A binder for this helix-turn-helix domain-containing protein from Streptomyces faces a problem of mixed chemistry. The site sets leucines and prolines beside a tyrosine and charged side chains, so a partner has to cover greasy surface without cutting polar groups off from hydrogen bonds.

The target sequence: MHDRDPQQARRAARPSPPTPAETLGRRIAALRGEARLSQEKVFLEADIPRATYQRIEMGRADVRYSQLIRIAAVLRCHVRDLLP

The starting design, a 94-residue minibinder: SSLSSAELFALLMRAFDADPSRFQNRVFDLLLRLRARRRAAGLDGEPEAQAEFEAVVESYFRFNEYVEKHGGGSSEARRMARSLARSVAALRAQ

Predicted starting complex, target first:
Amino acid sequence: MHDRDPQQARRAARPSPPTPAETLGRRIAALRGEARLSQEKVFLEADIPRATYQRIEMGRADVRYSQLIRIAAVLRCHVRDLLP
Amino acid sequence: SSLSSAELFALLMRAFDADPSRFQNRVFDLLLRLRARRRAAGLDGEPEAQAEFEAVVESYFRFNEYVEKHGGGSSEARRMARSLARSVAALRAQ
């Protein structure tokens, strides 16, 4: 009847500490939210492919500095503001 | 267990010689990791150590601005990359 330990499931759902890339992606998402912009608006204006941008915000892509410049321009901030 | 300072320096310079954007990305990732480690160790509250870290961050953005304006192909860009790579490797070794 008990297929899994509920405590084990809760531990498995507990988030790991964010990686530096995940921290960057969360920072970008937060600044985008403050600017009231959709992901689509940002990746279209920054000329970044949809899948690549989604991975950047998830912290699963090696982001290029040129991409950071273009993202910062769309968000109307400095690239330095993207560093946590 | 990880790269020595000399090995990291060589890796960064190979990245720069292959493509300045690759160098910029690798240094950015390293600085993110170093900042996270420093916060976990409480070192961001030590004024001298924090000033040293921030000086390297300033050098990184100065290099990026230079490459954006002038490209990465000049001897000056390479000199700046070498200096930055040395500083980053030294920070990591701390």

Every structure and every change in binding described here comes from computation, with no measurement behind it. Mutations are always in the binder, and each candidate is compared with the parent sequence, the best design up to that point.

What happens with N25E and L32H in helix 2 and E68N in helix 3? The starting design has no reliable placement on the target, so the old residues have no known partners. The candidate ranks lower. Its placement is also uncertain, leaving no contacts to explain why.

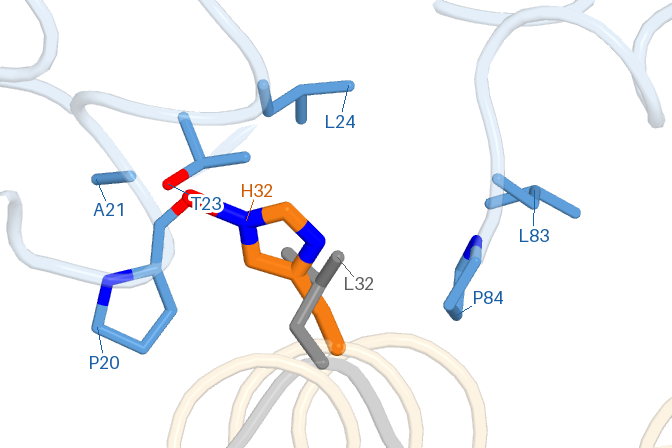
L32H near target P20, L24 and L83, with the old side chain in gray, the new one in orange and target residues in blue. In every panel, a dashed line is a polar contact in that particular model; only those that persist from model to model count as bonds in the text.

How about F28I and F61Y, which change one phenylalanine in each of those helices, neither with known contacts? The pair is predicted to be harmful. One ring disappears and the other gains a hydroxyl, but without a dependable complex the cause stays open.

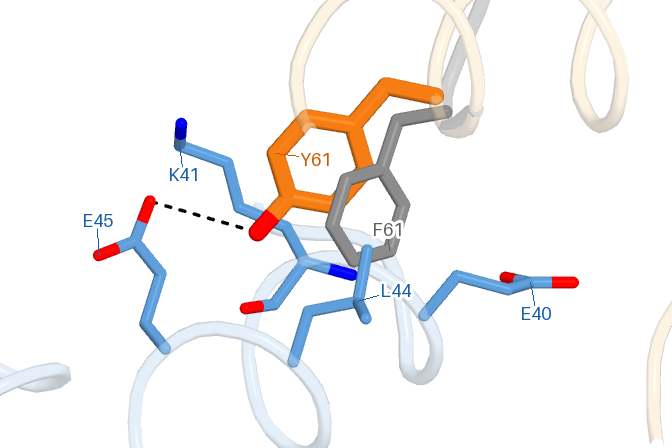
F61Y near target E40, K41, L44 and E45, with the old binder laid onto the new pose.

What do E58D and E65A do to helix 3, where neither glutamate has an established partner? This candidate is predicted to bind more tightly and becomes the parent sequence. The binder now docks convincingly: D58 forms a salt bridge with target R80, while A65 makes no lasting contact. The charge pair plausibly helps anchor it, though removing the glutamate at 65 may matter too.

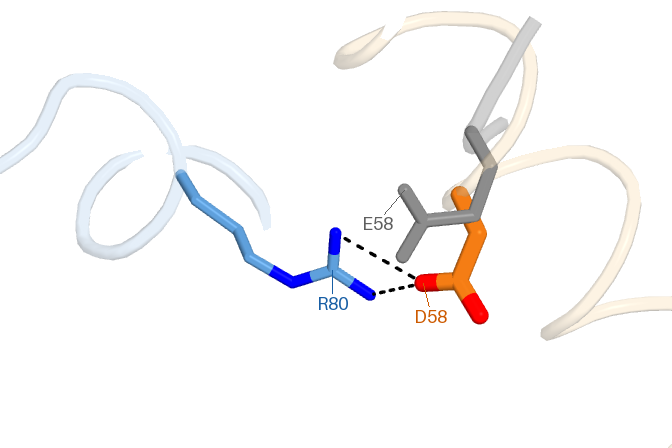
E58D beside target R80.

Can the binder take L32W and V57Q? Its L32 rests against target P20, L24, L83 and P84, and its V57 against target L83. The candidate ranks far lower, and the docking becomes unreliable. A bulky ring may crowd this nonpolar patch, or a polar amide may suit it poorly.

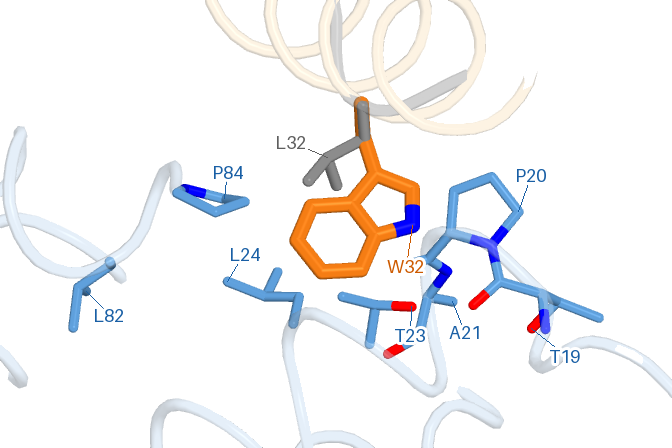
L32W near target P20, L24 and P84, with the variant laid onto the earlier pose.

What if V57Q comes with N64T? Binder V57 touches target L83, while binder N64 lies against target Y65 and hydrogen bonds to it. Predicted binding is much weaker, with no clear pose. Both mutations alter interface residues, so either could be responsible.

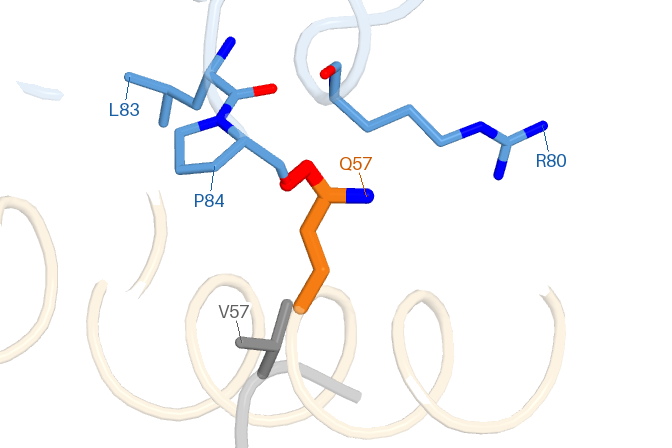
V57Q near target R80, L83 and P84.

What does N25W do alone? The asparagine sits against target R64 and Y65 and hydrogen bonds to the Y65 backbone. The mutation is predicted to be harmful, and the binder's position becomes uncertain. Tryptophan probably cannot copy the small amide's bond in this arrangement.

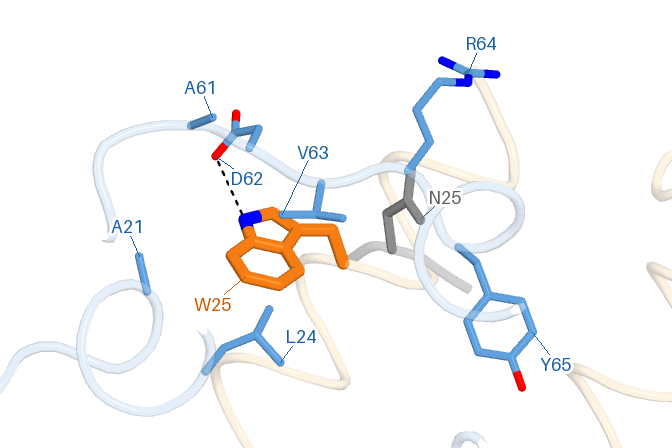
N25W near target V63, R64 and Y65.

How do R35E and N64Q fare? Binder R35 leans on target P84, and binder N64 has its hydrogen bond to target Y65. The candidate ranks much lower and has no trustworthy pose. P84 ends the target chain, so a glutamate might be repelled by the terminal carboxylate, though the longer amide at 64 could also fit badly.

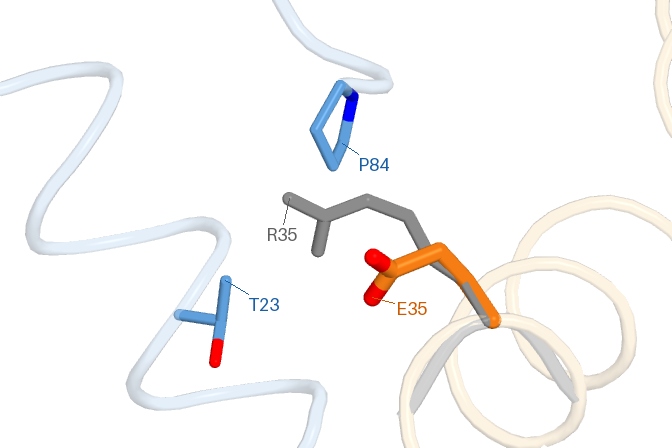
R35E near target T23 and P84, with the variant laid onto the earlier pose.

Does G45A matter, in a binder loop where the glycine has no steady contact with the target? It is predicted to be very helpful and joins the parent sequence. The alanine makes no steady contact either, so the interface does not explain the gain. It may stiffen the loop between helices 2 and 3.

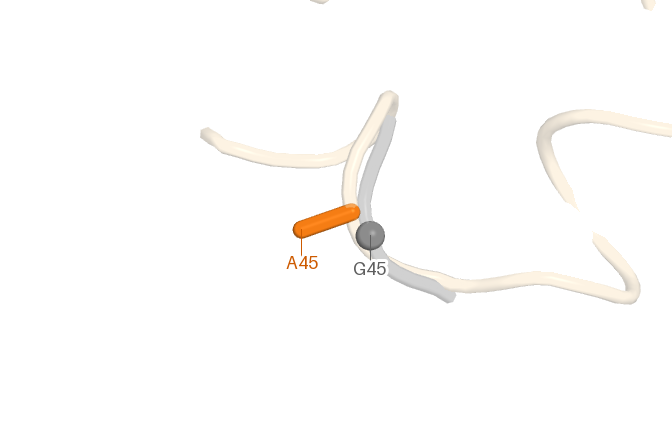
G45A, with no target residue close enough to draw.

What about N25W with S87D in this background? Binder N25 touches target R64 and bonds to the backbone of target Y65, while S87 in helix 4 has no regular partner. The candidate is predicted to bind far more weakly. W25 reaches target A21, L24 and V63, and binder F28 and D29 pick up target L82 and P20, respectively. However, binder L32 leaves target L24 and binder Y60 leaves target Y65, suggesting that the ring fits at its neighbors' expense.

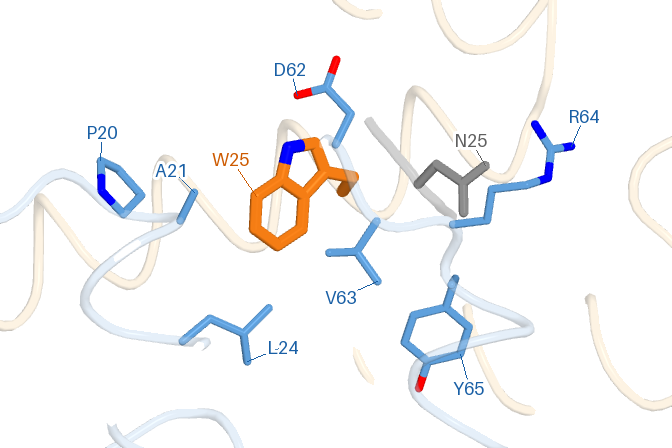
N25W near target A21, L24 and V63.

How do three conservative swaps, L31I, R35K and Y60W, add up? In the binder, L31 has no steady contact, R35 bonds to the target P84 backbone, and Y60 lies against target Y65. Together they rank far lower. K35 keeps the bond and packs against P84, and I31 stays uninvolved, but W60 loses Y65. Binder V57 also loses target L83, and N64 its hydrogen bond, which points to a poorly seated helix 3.

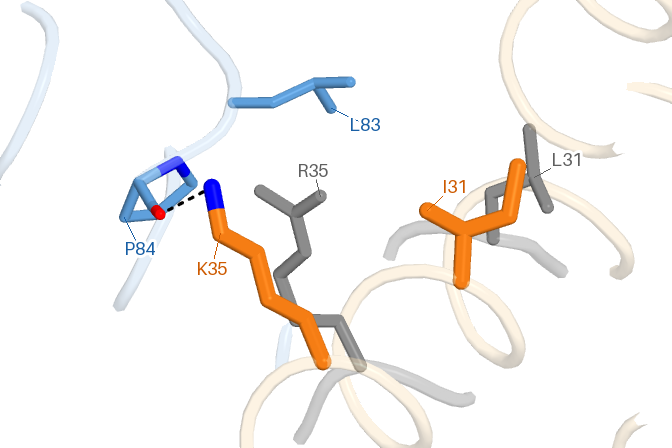
R35K and L31I near target L83 and P84.

What follows from N64L and S75P? Binder N64 packs and hydrogen bonds with target Y65, whereas S75 in helix 4 makes no steady contact. The pair is predicted to be very harmful, and no dependable pose remains. Leucine cannot make that bond and proline may disturb its helix, but the effects cannot be separated.

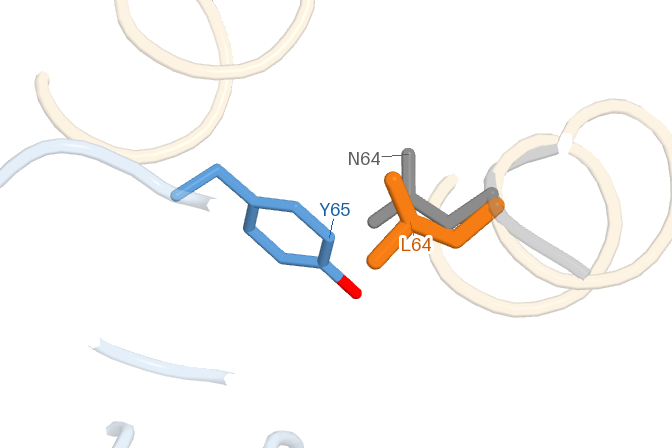
N64L beside target Y65, with the variant laid onto the earlier pose.

And Q24Y, L32G and D58E? Binder Q24 touches target Y65, L32 covers target P20, L24, L83 and P84, and D58 pairs with target R80. This candidate ranks much lower, with its docking unresolved. Glycine removes a well-packed side chain and tends to loosen helices, making it one suspect among three.

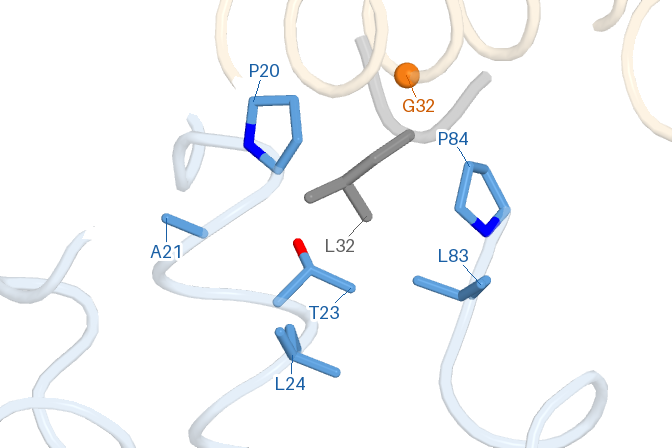
L32G near target P20, L24, L83 and P84.

How does helix 2 respond to F28L, L32I and R35L? Binder F28 contacts target L24, L68 and L83, L32 lies on its nonpolar patch, and R35 bonds to the target P84 backbone. Binding is predicted to weaken. L28 moves to target V63, Y65 and L68, I32 keeps only target P20, and L35 touches P84 without a hydrogen bond. Binder N64 loses its hydrogen bond too. Positions 28, 32 and 57 all let go of target L83, so shape seems to matter as well as greasiness.

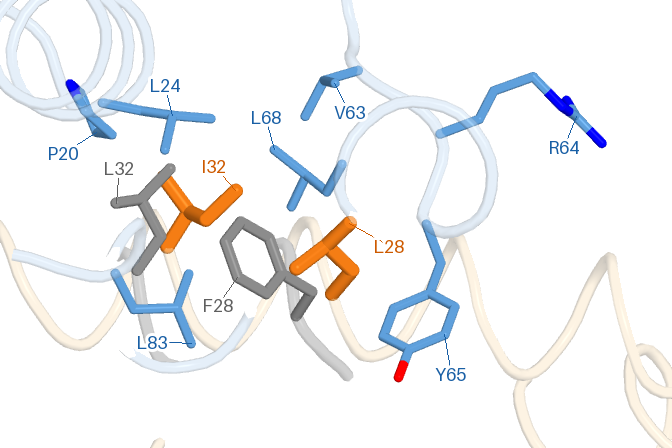
L32I and F28L near target P20, L24, Y65 and L83.

What does N25W do by itself now that G45A is present? The asparagine again touches target R64 and bonds to the target Y65 backbone. The candidate ranks far lower. W25 packs against target L24, D62 and V63 and hydrogen bonds to D62, but binder L32 loses target L24 and binder Y60 loses target Y65. The new contacts apparently do not repay those losses.

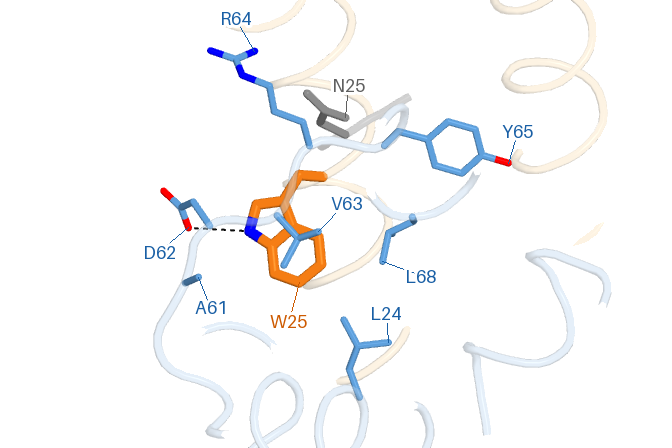
N25W near target L24, D62 and V63.

What if N25W is paired with V27A? Binder N25 gives up the same target R64 and Y65 contacts, while V27 has no steady partner. The combination is predicted to bind much more weakly. Its pose is uncertain, so nothing suggests that trimming the valine accommodates the ring.

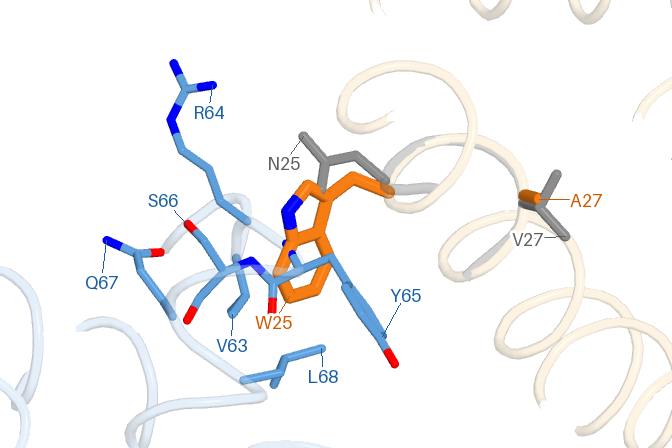
N25W and V27A near target V63, R64 and Y65, with the variant laid onto the earlier pose.

Where do A36D, S59A and N64V lead? Binder A36 touches target P20, S59 has no regular contact, and N64 bonds to target Y65. They are predicted to be strongly harmful, leaving no reliable docking. A charge beside the proline could be costly, as could a branched valine within helix 3.

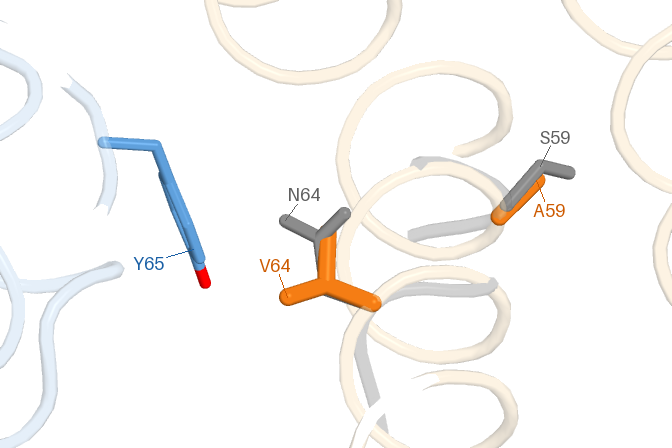
N64V and S59A near target Y65, with the variant laid onto the earlier pose.

What comes of N25W, A41T and N64L together? Both binder asparagines hydrogen bond to target Y65, N25 through the target's backbone, while A41 in helix 2 has no steady contact. The candidate is predicted to bind far more tightly and becomes the parent sequence.

The pose shifts. W25 covers target P20, A21, L24 and V63 and hydrogen bonds to target D62. L64 packs against target Y65, and T41 makes no lasting contact. Binder S21 gains a bond to D62, and binder F28 and D29 gain P20. In exchange, binder Q24, F28 and L32 release target Y65, L68 and P20, respectively. Replacing both asparagines may free the binder to settle where the ring fits, although a role for A41T cannot be excluded.

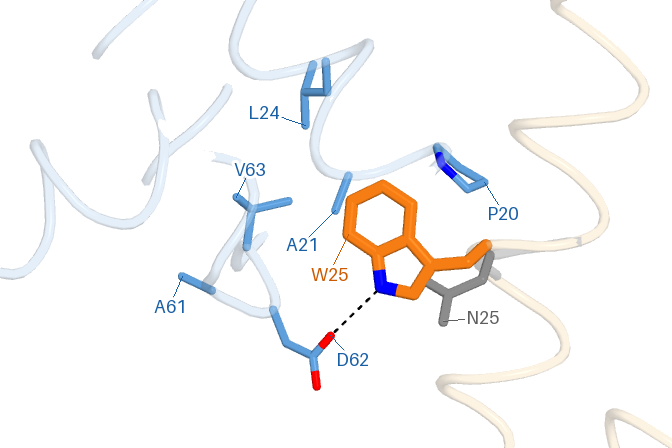
N25W near target P20, A21, L24, D62 and V63, with the old binder laid onto the new pose.

This design is the best overall. It carries N25W, A41T, G45A, E58D, N64L and E65A, ranks far above the start and has a confidently predicted interface.

The final sequence: SSLSSAELFALLMRAFDADPSRFQWRVFDLLLRLRARRRATGLDAEPEAQAEFEAVVDSYFRFLAYVEKHGGGSSEARRMARSLARSVAALRAQ

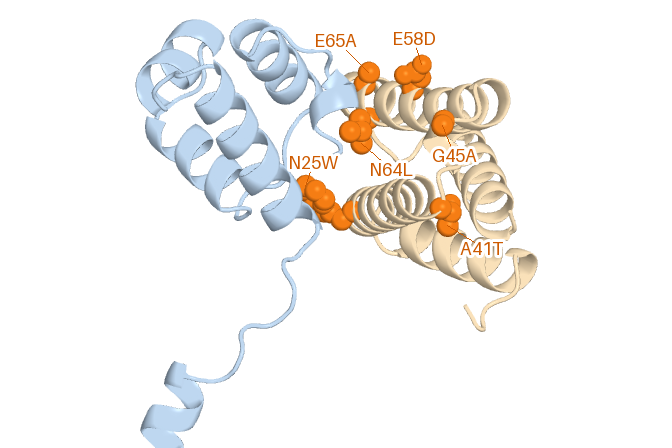
The whole final complex, with the target in pale blue, the binder in pale orange and side chains that differ from the start as orange spheres.

The predictions favor a nonpolar face on binder helix 2, with W25, F28, L31 and L32 covering the target patch around P20, L24 and L83. Polar residues border it: binder S21 and the W25 ring bond to target D62, and binder R35 reaches the target L83 backbone. On helix 3, the modelled interface pairs an acidic D58 with target R80, sets nonpolar F61, L64 and A65 against target Y65, and uses E68 to hydrogen bond with target S66 and the nearby backbone. Alanine is preferred to glycine at loop position 45.

The predictions discourage reshaping binder F28 or L32, putting glutamine at 57 or reversing the charge at 35, although each was tried only alongside other mutations. They also argue against installing W25 alone: both it and L64 are favored only when they arrive together, accompanied by T41.